# Substitutions in a minibinder against a DUF4224 domain-containing protein

The target is a DUF4224 domain-containing protein from Burkholderiales.

Target sequence: MTSLLLSSDELHALTGYRMAARQLKALHQAGFHRARKGPTGAVILERAHYEAICAGVQQAKRPKVIPPVLNERGGRI

Starting binder: PSERELERMVERNAARAKSDDDLIGVLAGFTEYAVKYGMAEEFARILVRVGERDPRVVRYAAIFRMEVLRRAAS

Structure prediction before any mutation:
Amino acid sequence: MTSLLLSSDELHALTGYRMAARQLKALHQAGFHRARKGPTGAVILERAHYEAICAGVQQAKRPKVIPPVLNERGGRI
Amino acid sequence: PSERELERMVERNAARAKSDDDLIGVLAGFTEYAVKYGMAEEFARILVRVGERDPRVVRYAAIFRMEVLRRAAS
Repeated sequence: MTSLLLSSDELHALTGYRMAARQLKALHQAGFHRARKGPTGAVILERAHYEAICAGVQQAKRPKVIPPVLNERGGRI
Repeated sequence: PSERELERMVERNAARAKSDDDLIGVLAGFTEYAVKYGMAEEFARILVRVGERDPRVVRYAAIFRMEVLRRAAS
């Protein structure tokens, strides 16, 4: 369950792509600088690295005041 | 709204964001909306498409995709 590397399904969830080249580009653009291709050509992304980057975003995360359009459509927040 | 309408809303609100903190807040708000109204898959697809057009969004798209999809699966 708690593997050292993100699974294929987790990489797809993160990037929206199944192809390693597209996954790697998307991960580098998202700040996951340690992401790379392994010997089999599959993307390697360490879970500790993923968690560290996510923690930085969580510290900055603040929901904004509800936009009027979303409020009319059943609202959020 | 439809997926197309939601995508336009996300893109317009992201474009108005004045800082990374504003953008993160916009994306967090749409994440909450998508979970609440059962549009997680739509929003996850939208994040890919909008991120392809907006370098600021691509920086955070992966993290919010994982969040919205995990929350919908739980």

All structures and binding outcomes here are computed predictions, with no experiment behind them.

## D22E and K36R

Do D22E and K36R make a better, worse or equivalent binder? A far worse one, by prediction. In the starting design, D22 on binder helix 2 forms a salt bridge with target K64, while binder K36 has no lasting contact. Both substitutions preserve charge, yet the candidate cannot be placed reliably on the target, and this pair alone cannot show which is responsible. The starting design remains the running best.

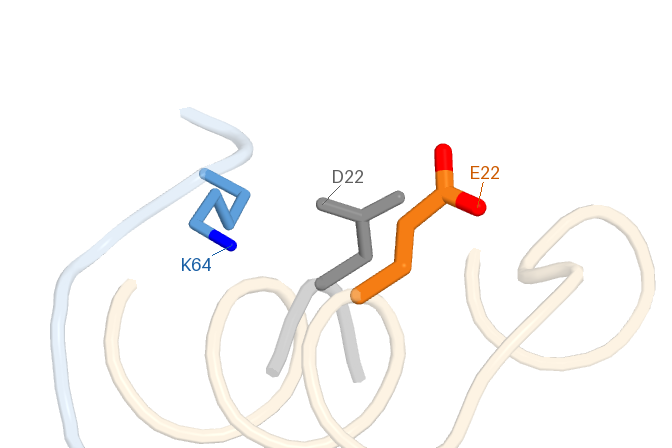
Binder D22E beside target K64, with the old side chain gray, the new one orange and the target blue. Only one of the repeated predictions is pictured each time, with dashes for its possible hydrogen bonds; the text follows the consensus of the predictions, so the two can differ.

## G29W and Y37R

With G29W and Y37R, would the binder lose grip on the target? Yes, its predicted grip loosens greatly. Neither helix 2 position has a steady target contact beforehand, and afterward no dependable binding arrangement emerges. Tryptophan may need room that glycine does not, though the added charge at binder position 37 could also matter.

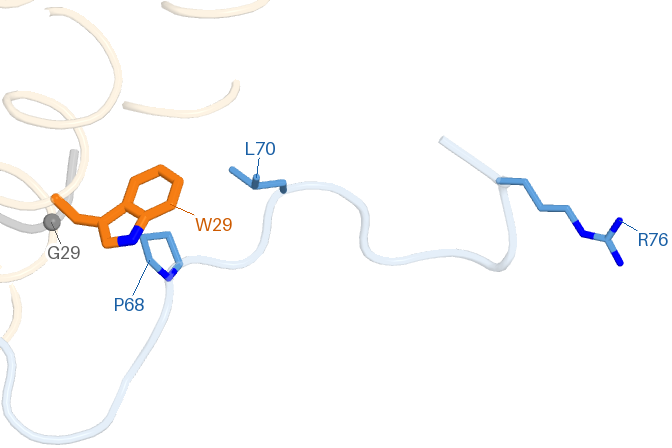
Binder G29W with target P68, L70 and R76.

## G29N

Would G29N be a step backward? Yes, predicted binding worsens. Asparagine rests against target P67 and P68, but binder I24 loses its packing with target V57. As with tryptophan, a side chain here may crowd the target and disturb how helix 2 sits. A new contact can come at the expense of an existing one.

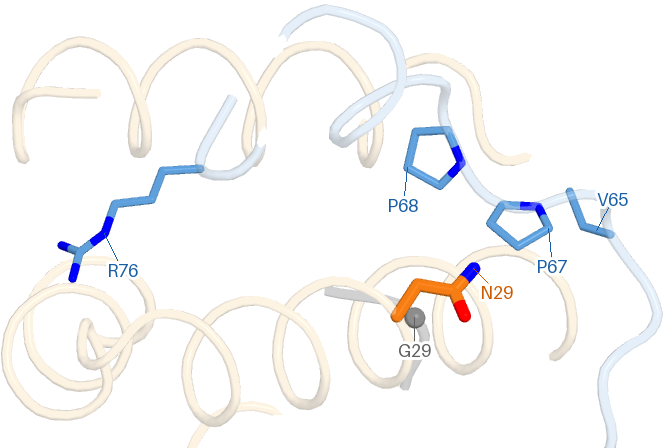
Binder G29N with target V65, P67, P68 and R76.

## D22E

If D22E alone went into the binder, would the complex be more or less stable? Much less stable, as modelled. The starting salt bridge to target K64 gives way to a complex with no convincing arrangement, so D22E is damaging even without K36R. Glutamate carries the same charge one methylene farther out, suggesting that aspartate's reach or local geometry matters.

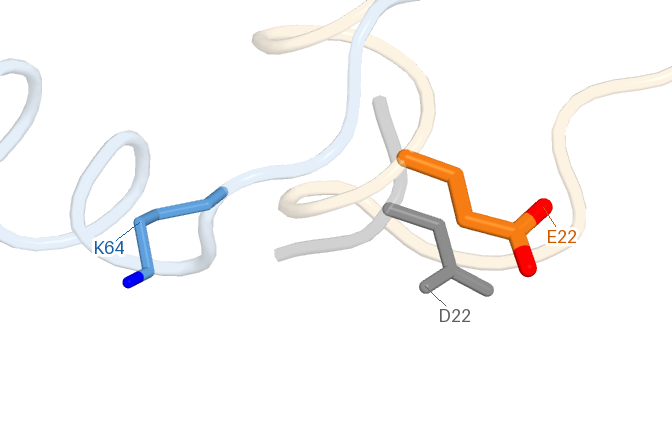
Binder D22E next to target K64.

## Y33R and R71K

Would Y33R and R71K strengthen the binder's grip? Yes, they strengthen predicted binding. On binder helix 2, Y33 lies against target L70, whereas R33 lies against target I77. The binder shifts, and its M9 trades target L70 for R76. Arginine's long hydrocarbon stem may suit the nonpolar isoleucine. Binder position 71 has no steady contact either way, but neither substitution is tested alone. Both enter the running best.

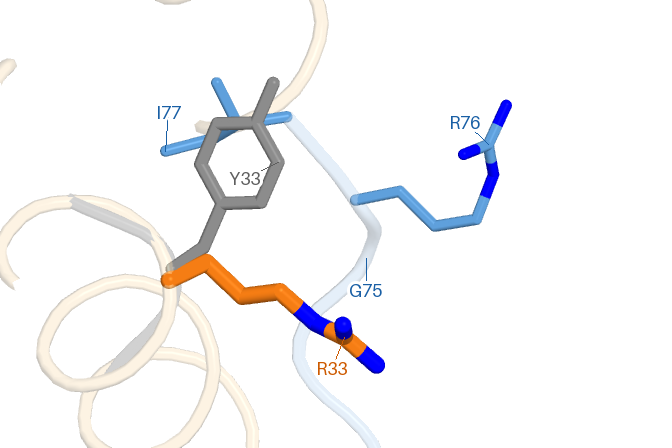
Binder Y33R with target G75, R76 and I77, the old binder superimposed on the new pose.

## D21E and V26I

Is the binder better, worse or equivalent with D21E and V26I? Better, by prediction. On binder helix 2, D21 only grazes target A60, while E21 forms a salt bridge with target R62, plausibly thanks to its extra length. Binder position 26 still has no regular target contact, although isoleucine could help indirectly. The gain comes despite binder K71 now lying near the similarly charged target K61. Both substitutions are carried forward.

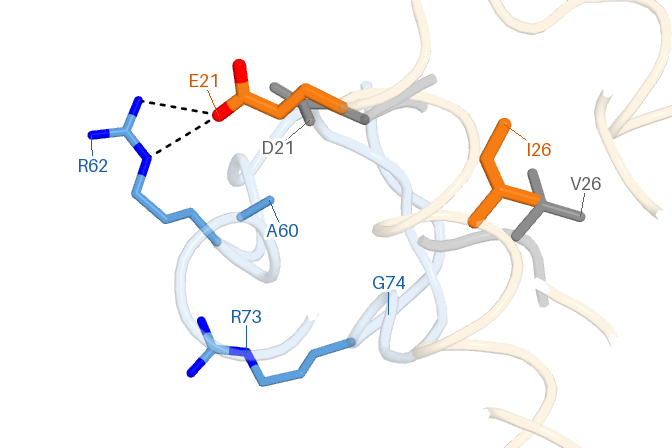
Binder D21E and V26I with target A60, R62, R73 and G74.

## V58Q

Would V58Q make the binder lose grip? Yes, its modelled grip loosens sharply. V58 on binder helix 4 packs against target Q29, and glutamine keeps that contact while adding a hydrogen bond to it. These contacts do not explain the loss, but they show that an extra hydrogen bond guarantees nothing.

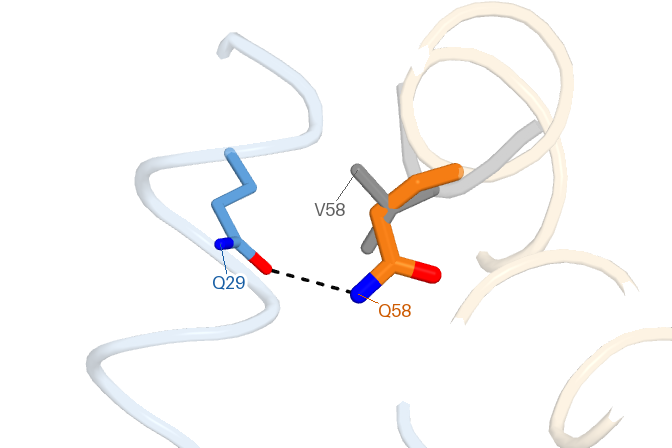
Binder V58Q beside target Q29.

## E21D and R59Y

Would E21D with R59Y be a step backward? Yes, predicted binding becomes far worse. E21D shortens the side chain that bridges to target R62, and R59Y puts an aromatic ring where arginine brushes target Q29 and A30. No reliable placement remains. Earlier designs accommodate aspartate at binder position 21, which casts some suspicion on the tyrosine without isolating it.

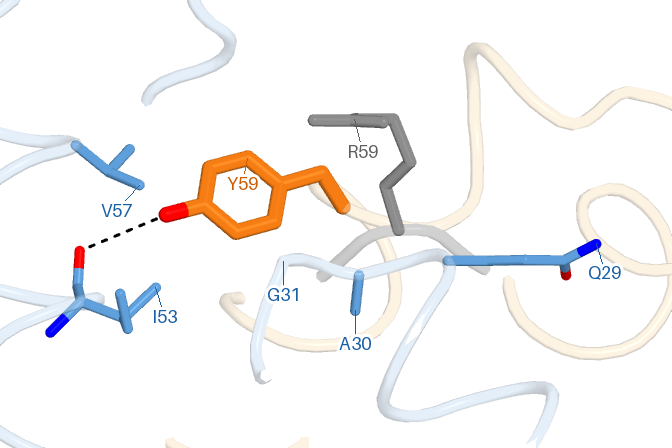
Binder R59Y with target Q29, A30, G31, I53 and V57.

## I24V and V58I

Would I24V and V58I make the complex more or less stable? Much less stable, by prediction. Binder I24 packs against target V57, A60 and K61, but the smaller valine retains only K61. Binder I58 still meets target Q29, as valine does. Reduced nonpolar coverage of the target helix is a plausible cause, though extra bulk at binder position 58 may contribute.

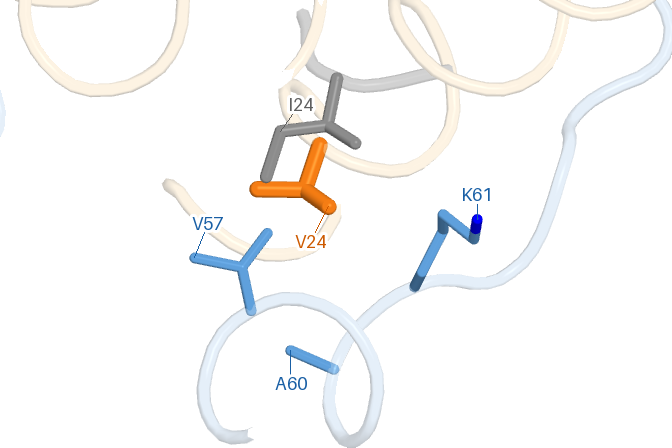
Binder I24V with target V57, A60 and K61.

## R59N and R65Q

Would R59N and R65Q strengthen the grip? No, they greatly weaken the predicted grip. R65 on binder helix 4 hydrogen-bonds to the backbone of target H12 and A13 and packs against A13 and T15. Glutamine is shorter and neutral, so it probably cannot reproduce this. Binder R59, lightly touching target Q29 and A30, changes too, and the candidate's position on the target becomes uncertain.

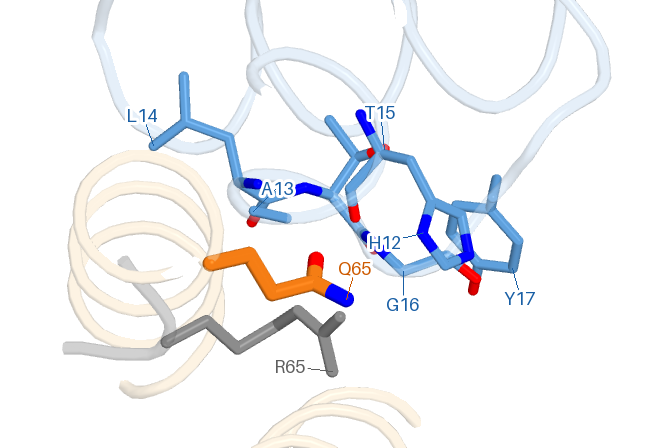
Binder R65Q with target H12 through Y17, the candidate superimposed on the earlier design's pose.

## Y60L and R70W

Do Y60L and R70W give a better, worse or equivalent binder? A far worse one, as computed. Binder Y60 rests on target V57, and binder R70 forms a salt bridge with target E10 while lying near the positive target R47. Tryptophan removes that possible repulsion but also the charge the bridge needs, and leucine gives up a broad aromatic surface. Either could explain why no clear binding arrangement remains.

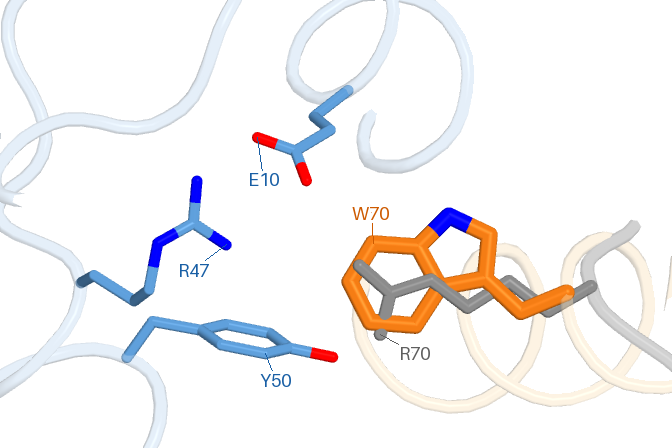
Binder R70W with target E10, R47 and Y50.

## E52R and R59D

Would the binder lose grip with E52R and R59D? Yes, its expected grip loosens drastically. E52 on binder helix 3 hydrogen-bonds to target Y17, and binder R59 skims target Q29 and A30. With both charges reversed, the candidate has no trustworthy placement. Arginine cannot stand in for glutamate as an acceptor for the tyrosine hydroxyl, which may be part of the reason.

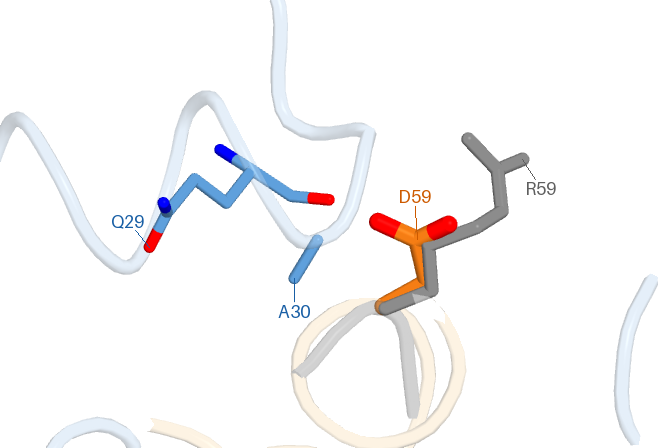
Binder R59D with target Q29 and A30, the candidate overlaid on the earlier design's pose.

## A62P

Would A62P be a step backward? No, it is a predicted step forward. A62 on binder helix 4 packs against target L14, and proline keeps that contact while also reaching target A30. Proline often disrupts helices because it lacks a backbone amide hydrogen, but here its compact ring seems to fill a small nonpolar space. A62P joins the running best.

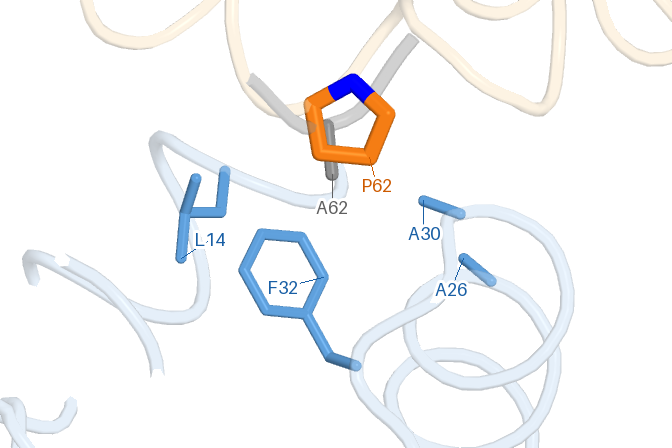
Binder A62P with target L14, A26, A30 and F32.

## I26L and R59L

With I26L and R59L, would the complex be more or less stable? Far less stable, as modelled. Binder position 26 goes from no steady contact to a faint one with target I66. Binder L59 packs against target A30, which arginine only brushes, and the binder shifts on the target. The added contacts do not explain the loss, which may reflect that shift or the missing charge.

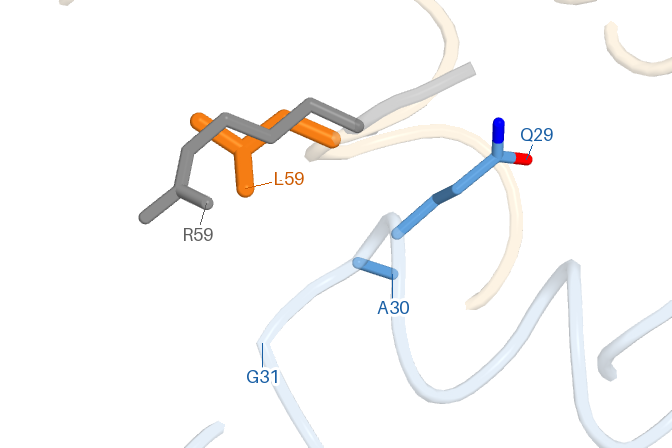
Binder R59L with target Q29, A30 and G31.

## E52R and A61L

Would E52R and A61L strengthen the grip? No, the predicted grip is much weaker. E52R again removes the glutamate that hydrogen-bonds to target Y17, while A61L adds bulk where alanine just reaches target L14. No credible bound arrangement results. Two poor candidates now share E52R, which suggests glutamate matters, although each carries a second substitution.

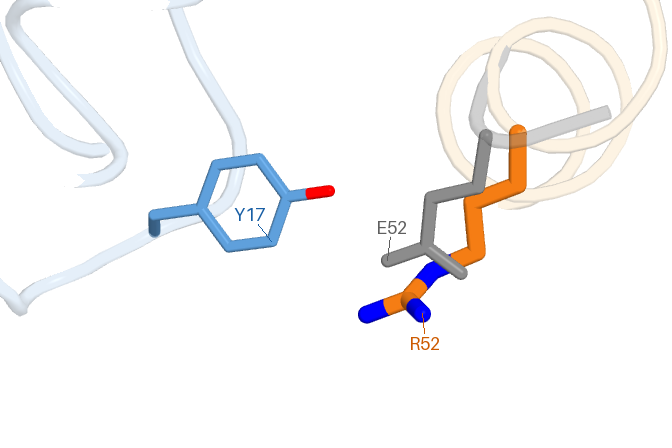
Binder E52R beside target Y17.

## R59K

Is the R59K binder better, worse or equivalent? About equivalent, by prediction. Lysine grazes target Q29 and A30 just as arginine does. A long, positive side chain may suit this position, but the tyrosine, asparagine, aspartate and leucine candidates all carry other changes, so that remains tentative. The running best keeps R59.

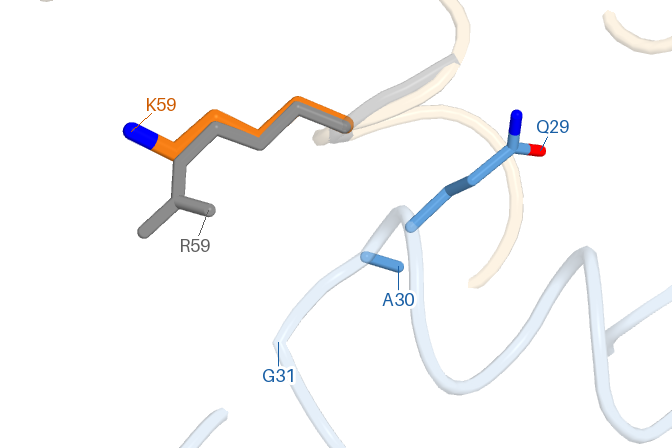
Binder R59K with target Q29, A30 and G31.

## N13L

Would N13L loosen the binder's grip? No, its predicted grip stays about the same. On binder helix 1, asparagine lightly touches target R73, and leucine lightly touches target I66 instead. Such marginal contact probably buries too little surface for a nonpolar side chain to help. N13 is retained.

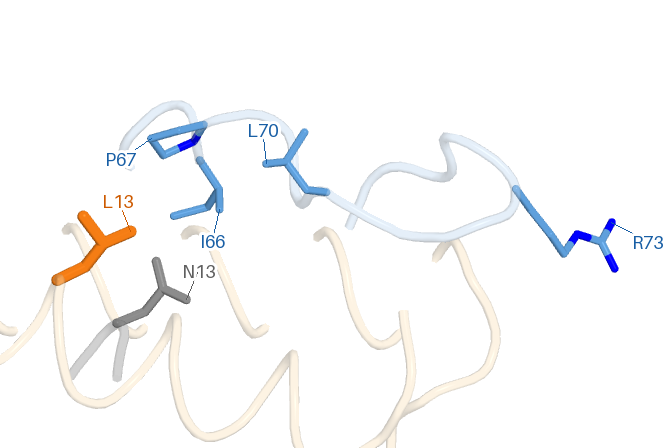
Binder N13L with target I66, P67, L70 and R73.

## R65M

Would R65M be a step backward? Yes, a large one for predicted binding. Methionine is long and flexible, but its side chain cannot donate arginine's hydrogen bonds to the backbone of target H12 and A13, and the candidate cannot be positioned with confidence. Together with the R65Q pair, this suggests that the exposed backbone near the end of that target helix favors a long, positive donor.

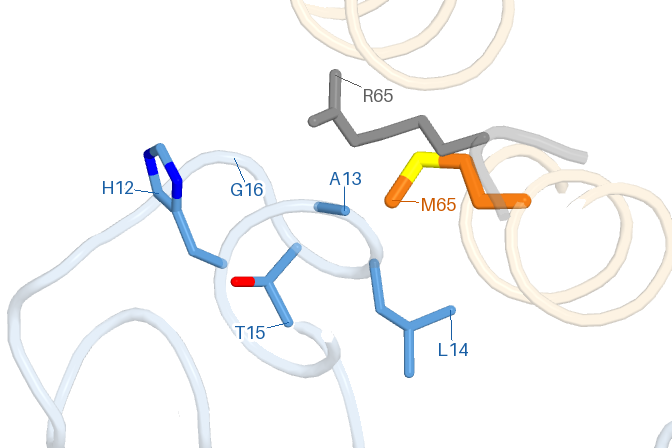
Binder R65M with target H12 through G16.

## L6V

Would L6V make the complex more or less stable? About equally stable, as computed. Leucine and valine on binder helix 1 both pack against target I77, so the smaller nonpolar side chain appears sufficient. The running best keeps L6.

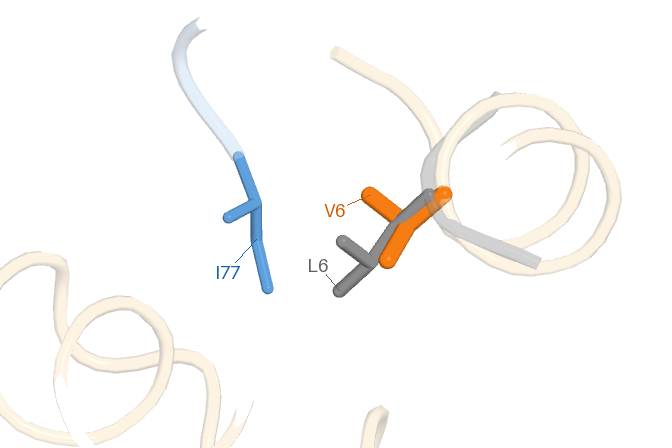
Binder L6V beside target I77.

## Y33R, R71K, D21E, V26I and A62P together

The best design overall carries these five substitutions and is predicted to bind far better than the starting binder, with a confidently modelled interface.

Final binder: PSERELERMVERNAARAKSDEDLIGILAGFTERAVKYGMAEEFARILVRVGERDPRVVRYAPIFRMEVLRKAAS

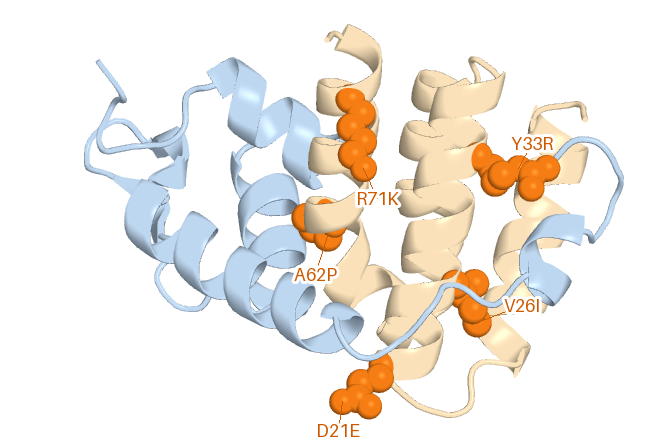
The whole final complex, with the target pale blue, the binder pale orange and the side chains that differ from the start as orange spheres.

## What this target wants from a binder

The predictions favor a largely nonpolar face on binder helix 4, laid across the target's helices. Compact P62 meets target L14 and A30, branched I63 meets target F32, C54 and V57, and flexible M66 meets target E10, A13, L14 and Y50. Binder V58, Y60 and L69 extend this face, and I24 on helix 2 covers target V57, A60 and K61. Binder L6, F30, R33 and Y37 gather around target I77.

Around that packing, the predictions favor well-matched polar side chains. Single substitutions make the clearest case for binder R65, which bonds to the target backbone, and for the short acid D22, although its starting salt bridge is not among the final contacts. Binder E52, E67 and R70 pair with target Y17, K61 and E10 respectively, but none is tested alone.

The predictions argue against lengthening binder D22, replacing R65, putting glutamine at position 58 or adding a side chain at G29. Paired substitutions also suggest caution about shrinking binder I24 or removing the charges at 52, 59 and 70. Neither a conservative swap nor an added contact is a safe bet unless it suits the way the whole binder sits.